# A nanobody interface on bacterial CutA

The target, the divalent-cation tolerance protein CutA: MIIIQTTVGDDKNAKELINLLLETNKIACGTFHTIQSSYKWKDEIINEPEVEVSMYTSEALLREVVDIVKQRHHYELPKITVLEPVYTLPEYDEWVNSSTT

The starting binder, a 122-residue nanobody: DVQLVESGGGLVQPGGSLRLSCAASGRTSSIYNYGWFRQAPGKEREFIGAIYSNTGKTYYALSEKGRFTISRDNSKNTLYLQMNSLRPEDTAVYYCAARRGKNPEESLYEYWGQGTLVTVSS

Folding the sequences together gives this model.
């Protein structure tokens, strides 16, 4: 099992992305929450709210899910990072793999 | 420090097309993205779409259904909103906006134009 993480502009965008991937069986679970982001742009520090999205899927779907997230993403340079868990409860990992294609 | 001026509004018949312009001036080098919005009489302001200053990538609200196209002329610091297949429901004041962050959420836009009126009527 892998976790694909990105940030989007608001809850509506997060729900739309998660629902698309759930409906197409590309993820088993999606979670999101509001964050505050700080980053540099043109020698300024920008502070703004965003929504962080975590998507749980099988390792075999890494490229396909990342490509969908990138294609549907509204930002010009989205943060898309894949996390590999050190450990996943075996029953959960099995459920994730059986729920995704 | 950033000023936005919309132009190109007017009266157009249903099914017609119109191109709006937004001239940006001042400290435009720090702008991350520009947005187009509209407000119909008695309604809340509605997001149409955004364009990123660095790459020209565009993002549109799902409700616009592909009739509108946002573009930018890098040499003139001007944005455009091409509107096709216009309907009476598109009658509104159209605004351009700009901000220094990547998130195109309406409440985060820092600079706004005065607007240009578009009337779609027979």
């Amino acid at each position: 099992m892998i976790i694909i993480q990105t940030t989007v502009g608001d809850d509506k965008n997060a729900k739309e992305l998660i629902n698309l991937l759930l409906e197409t069986n590309k993820i088993a679970c999606g979670t999101f929450h509001t964050i505050q982001s700080s980053y540099k742009w043109k020698d300024e520090i920008i502070n703004e709210p965003e929504v962080e999205v975590s998507m749980y899927t099988s390792e075999a779907l890494l490229r396909e899910v990342v490509d969908i997230v990138k294609q549907r993403h509204h930002y010009e340079l989205p943060k898309i990072t894949v996390l590999e868990p050190v450990y996943t409860l075996p029953e959960y990992d099995e459920w994730v793999n059986s729920s995704t294609t | 420090d950033v000023q936005l001026v919309e132009s190109g509004g007017g009266l157009v018949q249903p099914g017609g097309s119109l191109r709006l312009s937004c001239a940006a001036s001042g400290r435009t080098s720090s702008i991350y993205n520009y947005g187009w919005f509209r407000q119909a009489p008695g309604k809340e302001r509605e997001f149409i779409g955004a364009i990123y200053s660095n790459t020209g990538k565009t993002y549109y609200a799902l409700s616009e259904k592909g009739r509108f196209t946002i573009s930018r002329d890098n040499s003139k610091n001007t944005l455009y909103l091409q509107m096709n297949s216009l309907r009476p429901e598109d009658t509104a004041v159209y605004y351009c906006a700009a901000r220094r962050g990547k998130n195109p959420e309406e409440s985060l836009y820092e600079y706004w134009g005065q607007g240009t009126l578009v009337t779609v009527s027979s």

The site on CutA combined strands bearing Tyr39, Trp41, Glu44, Glu48 and Glu50 with loops at Gly9–Asp10 and His73–Glu76, making a largely aromatic and acidic surface. Residues are numbered sequentially along each chain, without an antibody numbering scheme. All structures and outcomes came from a prediction model, and real binding may differ.

## The Trp41 and Glu76 region

The first mutant combined Y32R, N54G, T58I and E106V. Binder Tyr32 had rested against target Tyr39, Trp41 and Glu76, and binder Asn54 against Trp41; the other two lacked steady contacts. The predicted verdict was an equivalent binder, so the start remained the running best. Arg32 kept the Trp41 contact and formed a salt bridge with Glu76, while Gly54 lost contact. Gains and losses may have cancelled.

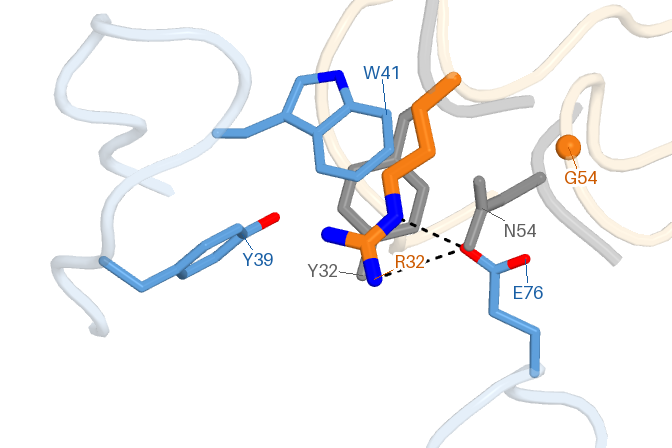
Y32R and N54G near target Tyr39, Trp41 and Glu76, with old side chains gray, new ones orange and target residues blue. In every panel, a dashed line is a polar contact in that particular model; the text goes by what most predictions agree on, which may be fewer bonds.

T55K and R100W replaced a threonine hydrogen-bonded to target Glu76 and an arginine paired with target Glu44. The predicted effect on binding was strongly negative, and the binder could not be placed reliably. Losing the short hydroxyl side chain, the salt bridge or both may have been responsible.

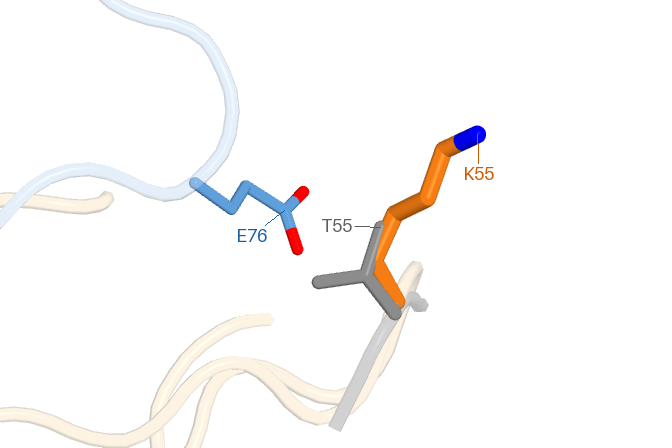
T55K near target Glu76, overlaid on the earlier pose.

## CDR3 and the strands

S29W, Y52Q, K102L and L108H came together. Binder Ser29 had bonded through its backbone to target Lys42, while binder Tyr52 lay against target Tyr75 and Glu76. In CDR3, Lys102 had engaged target Tyr39, Tyr75 and Glu50, and Leu108 had met target Pro49. The modelled complex seemed far more loosely bound. With no dependable arrangement to inspect, no single replacement could be blamed.

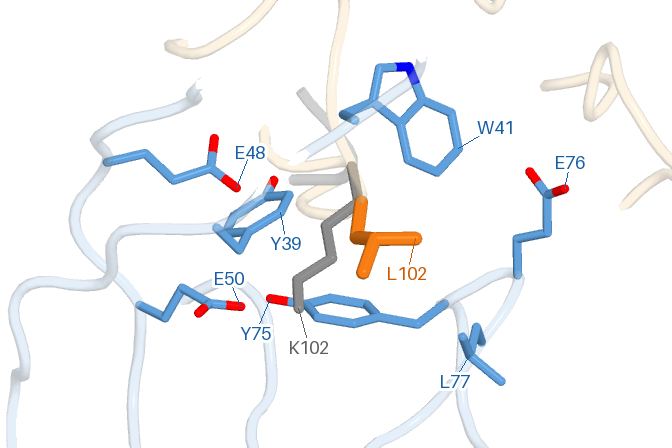
K102L among target residues including Tyr39, Glu50 and Tyr75.

G101I alone replaced a glycine that grazed target Tyr39, Ile46 and Glu48. With it included, the binder was predicted to fall far behind the running best and had no clear placement. A branched side chain probably lacked room, or the loop needed a backbone shape that glycine allows.

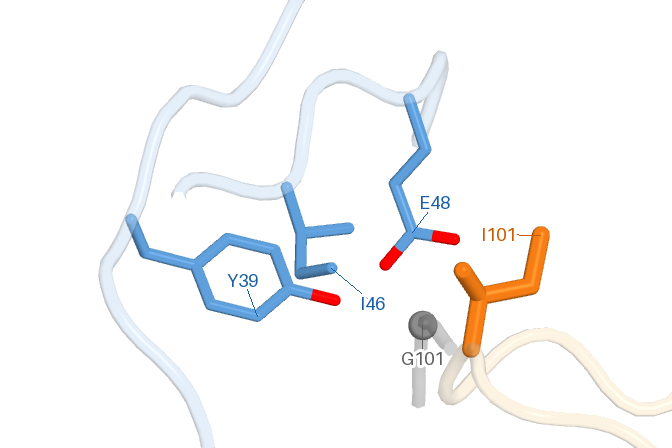
G101I beside target Tyr39, Ile46 and Glu48.

G101M changed the same glycine, alongside Y52V, Y59E and R99N. Binder Tyr52 had contacted target Tyr75 and Glu76, while binder Tyr59 and Arg99 engaged target His74 and Glu48, respectively. The set was expected to lower affinity sharply, and its geometry was uncertain. Bulk at position 101 was again a suspect, as was added negative charge facing an acidic site.

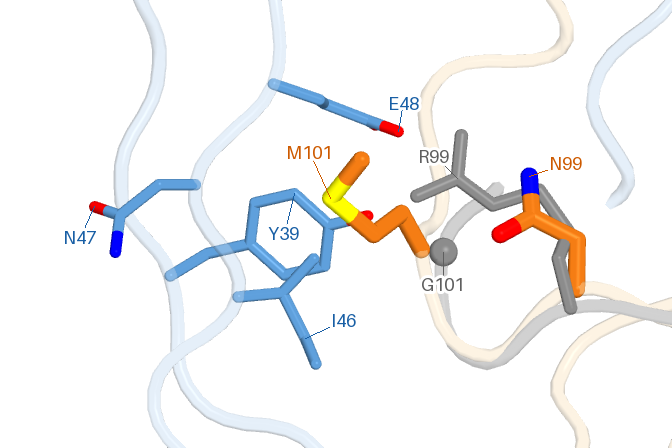
G101M and R99N near target Tyr39, Ile46 and Glu48, overlaid on the earlier pose.

## Glu44 and the CDR2 contacts

Next came S30R, Y32A, R100K and P104L. Binder Ser30 had made a backbone hydrogen bond to target Trp41, which binder Tyr32 also touched. Binder Arg100 had paired with target Glu44, and binder Pro104 had brushed target Tyr75. The predicted verdict was an improved binder, and all four replacements entered the running best.

Arg30 kept the backbone bond and added a salt bridge to Glu44, while Lys100 preserved the existing one. Ala32 touched only Trp41, and Leu104 grazed target His74. The extra charge pairing was a plausible cause, though it was not isolated.

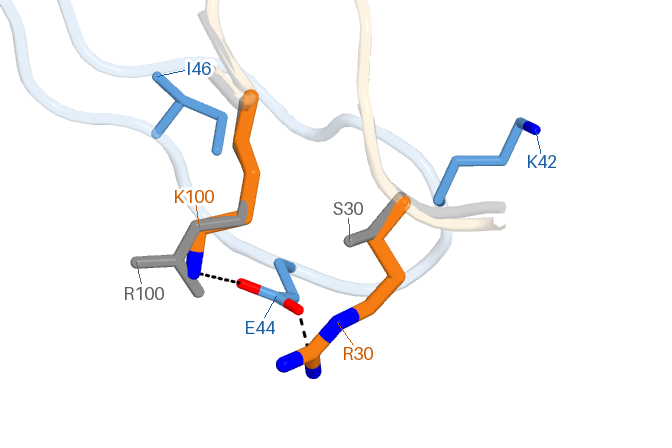
S30R and R100K near target Lys42, Glu44 and Ile46.

R30S reversed that arginine replacement, accompanied by Y52F, N54S and K57R. Binder Asn54 had touched target Trp41, and binder Tyr52 and Lys57 lay against target Tyr75 and Glu76, the lysine also bonding to the target backbone at His73 and Tyr75. The computed effect on binding was strongly negative, leaving no trustworthy pose. Even conservative replacements may have upset hydrogen-bond geometry, compounding the loss of Arg30.

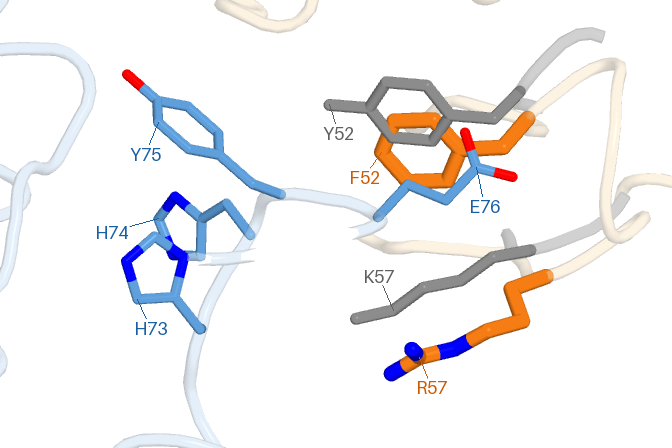
K57R and Y52F beside target His73 through Glu76.

R30S and K57R recurred with N54D and K102R, which altered the asparagine beside target Trp41 and the lysine paired with target Glu50. The predicted complex seemed much more loosely bound, its arrangement unresolved. Arginine keeps lysine's charge, but its broader tip may have fitted poorly at either position.

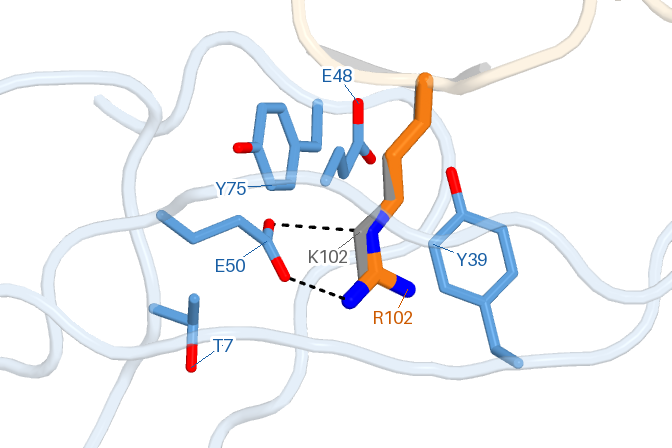
K102R near target Tyr39, Glu48, Glu50 and Tyr75.

## CDR3 between Gly9 and Glu50

R99E and N103I replaced an arginine paired with target Glu48 and an asparagine hydrogen-bonded to the target backbone at Gly9 and Pro49. With both included, the binder was expected to underperform the running best severely, and no reliable pose emerged. Glutamate probably repelled Glu48, and isoleucine's side chain cannot form hydrogen bonds.

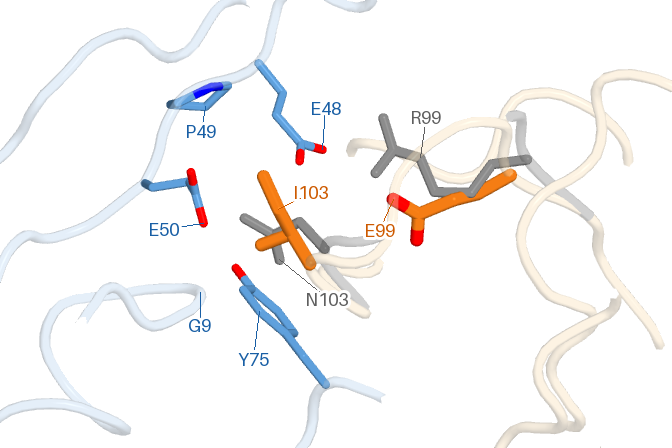
N103I and R99E near target Gly9, Glu48 and Pro49, overlaid on the earlier pose.

Another mutant carried I31L, Y52V, N103R and L104Q. Binder Ile31 and Leu104 had only skimmed target Trp41 and His74, whereas binder Tyr52 and Asn103 held the packing and backbone bonds already described. These replacements were expected to lower affinity greatly, and the binder's position became uncertain. The changes at 52 and 103 seemed the likelier causes.

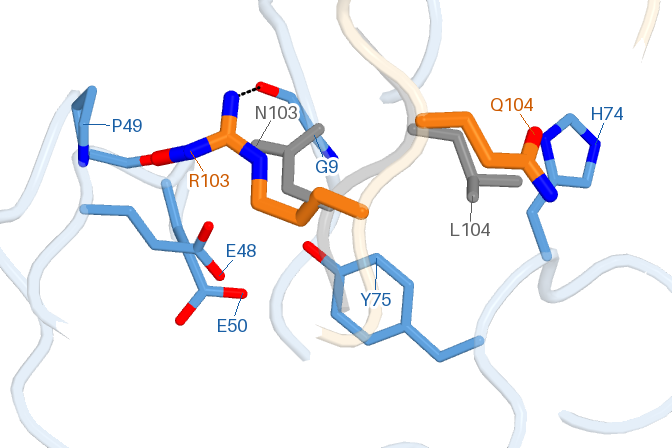
N103R and L104Q near target Gly9, Pro49, His74 and Tyr75.

R30N, S53I, Y59T and K102L altered, respectively, a salt bridge to target Glu44, a faint contact with target Trp41, a hydrogen bond to target His74 and a salt bridge to target Glu50. The predicted verdict was an impaired binder. Asn30 hydrogen-bonded to Glu44, Ile53 made no steady contact, and Thr59 bonded to the His74 backbone. Leu102 kept its backbone bond to target Tyr39 and lay against target Tyr75 and Glu76. These contacts apparently could not make up for the lost charge pairs.

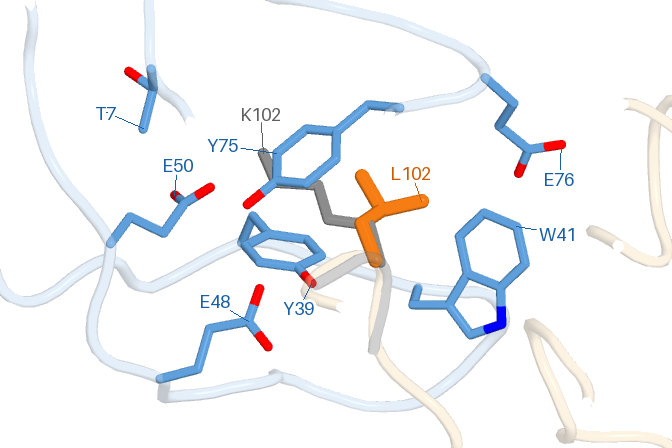
K102L near target Tyr39, Glu50, Tyr75 and Glu76.

K102V and N103S shortened the side chains that reached target Glu50 and the target backbone at Gly9 and Pro49. The modelled effect on binding was strongly negative, with no convincing placement. Valine lacked the charge, and serine may have lacked the reach.

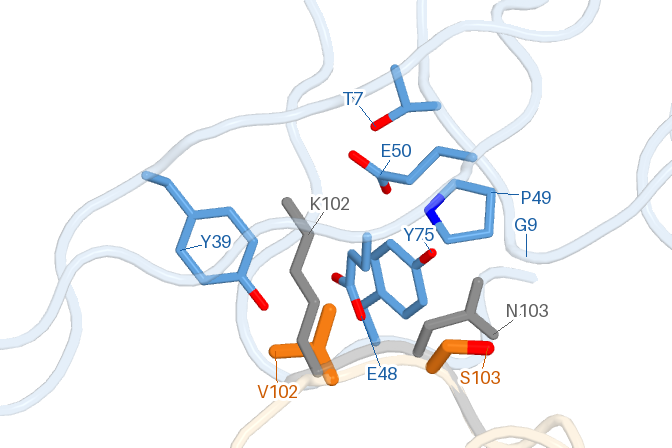
K102V and N103S near target Gly9, Pro49 and Glu50, overlaid on the earlier pose.

I31M and E105Q replaced an isoleucine grazing target Trp41 and a glutamate close to the similarly charged target Asp10. The predicted complex seemed more tightly bound, and both replacements joined the running best. Met31 remained peripheral, but Gln105 settled against target Gly9 and Asp10 and hydrogen-bonded to the latter. Relief of repulsion was a likely explanation, although Met31 may have contributed.

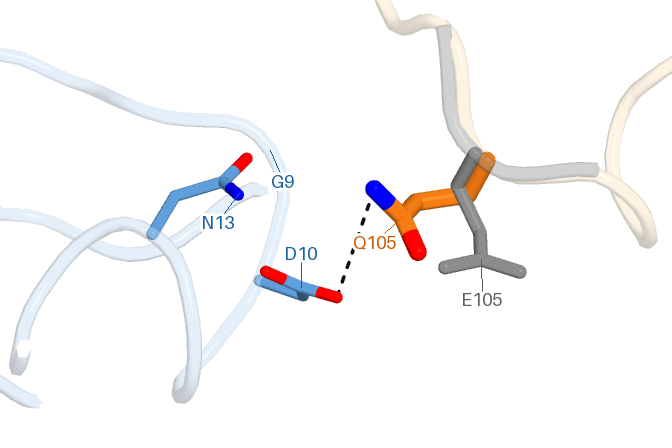
E105Q beside target Gly9, Asp10 and Asn13.

## The target's loops

Y52L alone removed the aromatic ring lying against target Tyr75 and Glu76. With it included, the binder was predicted to trail the running best by a wide margin. Leu52 reached only Glu76, and binder Lys57 lost its packing against both residues and its bond to the Tyr75 backbone. The tyrosine therefore appeared to support its neighbour's contacts as well as making its own.

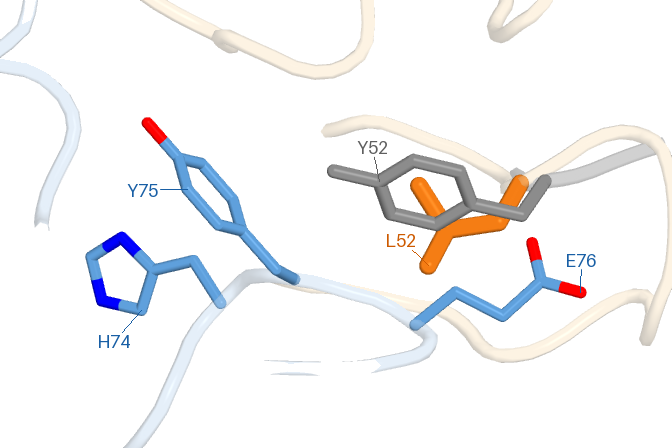
Y52L beside target His74, Tyr75 and Glu76.

G101H and Q105L changed the glycine near target Tyr39 and the glutamine bonded to target Asp10. The pair was expected to lower affinity steeply, and no pose was credible. This again suggested little tolerance for bulk at position 101, though leucine also removed a polar group.

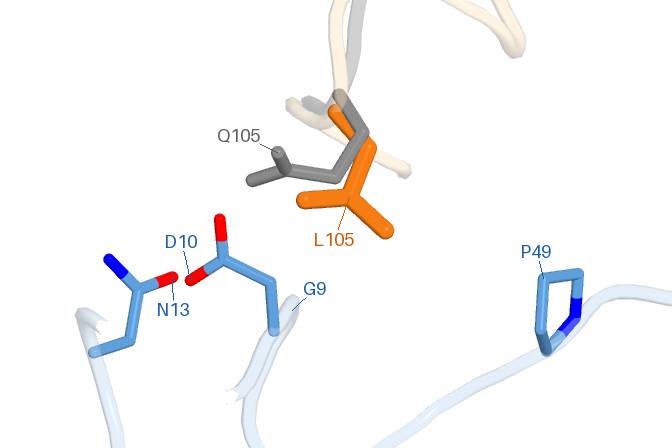
Q105L near target Gly9, Asp10 and Asn13, overlaid on the earlier pose.

R30G and N54D replaced an arginine engaging target Trp41, Lys42 and Glu44 and an asparagine resting on Trp41. The computed verdict was an impaired binder. Gly30 kept only the backbone bond to Trp41. Asp54 gained a salt bridge to Lys42, and binder Ser29 a backbone bond to it, but losing the arginine side chain seemingly outweighed these gains.

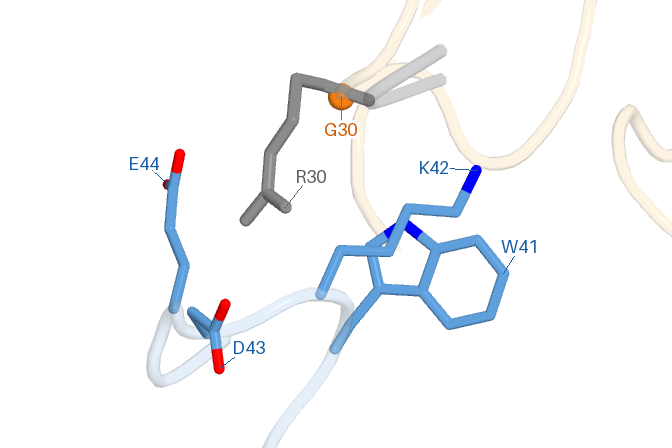
R30G beside target Trp41 through Glu44.

Y59T, now alone, replaced the tyrosine that touched and hydrogen-bonded to target His74. Its predicted effect on binding was positive, and it was carried into the running best. Thr59 kept both interactions. Binder Leu62, in the framework, now met target Glu16, and binder Asn103 pressed against target Glu48, although binder Gln105 lost its bond to target Asp10. The smaller side chain may have let the nanobody settle differently, a benefit perhaps masked earlier by accompanying replacements.

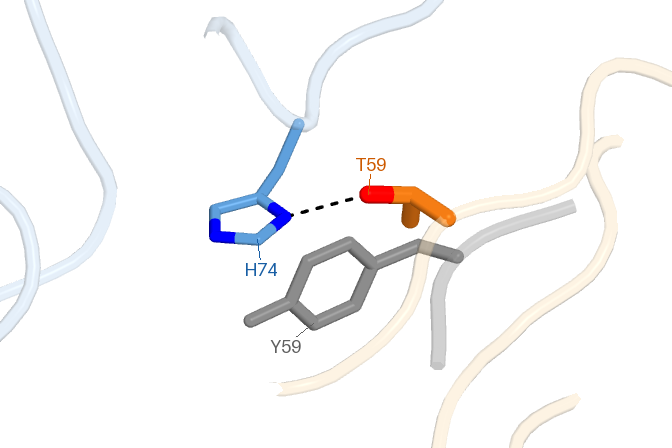
Y59T beside target His74.

S29G and N103R changed a serine lightly touching target Lys42 and the asparagine bonded to target Gly9, Glu48 and Pro49. The modelled complex seemed far more loosely bound. Arg103 kept the Gly9 and Pro49 bonds and reached target Tyr75, but lost the backbone bond to Glu48. Elsewhere in the binder, Gln105 gained contacts, Thr55 lost its backbone bond to target Glu76, and Leu108 left Pro49. The contacts alone did not explain so large a decline.

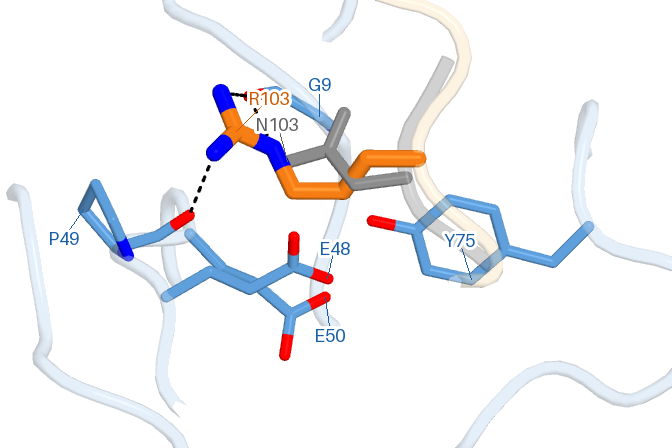
N103R near target Gly9, Glu48, Pro49 and Tyr75.

## The whole interface

The best design carried S30R, I31M, Y32A, Y59T, R100K, P104L and E105Q. It was predicted to bind far better than the start, with moderate confidence in the modelled interface.

Its sequence: DVQLVESGGGLVQPGGSLRLSCAASGRTSRMANYGWFRQAPGKEREFIGAIYSNTGKTTYALSEKGRFTISRDNSKNTLYLQMNSLRPEDTAVYYCAARKGKNLQESLYEYWGQGTLVTVSS

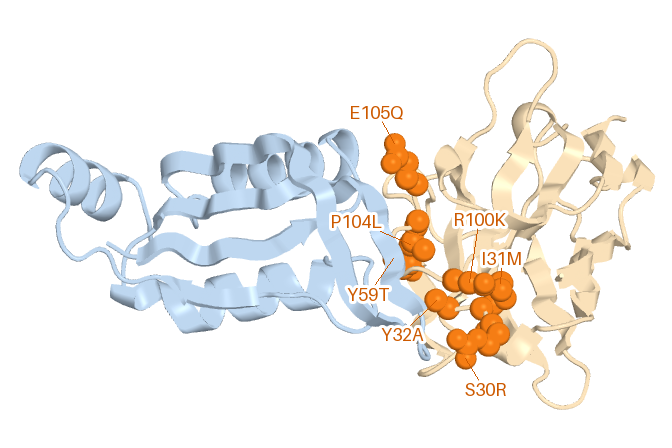
The final complex, with the target pale blue, the binder pale orange and side chains differing from the start as orange spheres.

The predictions favored positive side chains facing the acidic strands: binder Arg30 and Lys100 at target Glu44, binder Arg99 at target Glu48, and binder Lys102 at target Glu50. Near target Asp10, they leaned toward a neutral, polar residue at binder position 105. Along the target's His73–Glu76 loop, they favored a binder with aromatic Tyr52 beside Lys57 and small hydroxyl side chains at 55 and 59. At target Trp41, a small contact from binder Ala32 sufficed alongside binder Asn54 and backbone hydrogen bonds.

The clearest changes to avoid were bulk at binder Gly101 and loss of the Tyr52 ring, each tested alone. Evidence from combined replacements also favored keeping binder Asn103 against the target backbone and avoiding any removal or reversal of the positive charges facing the strands.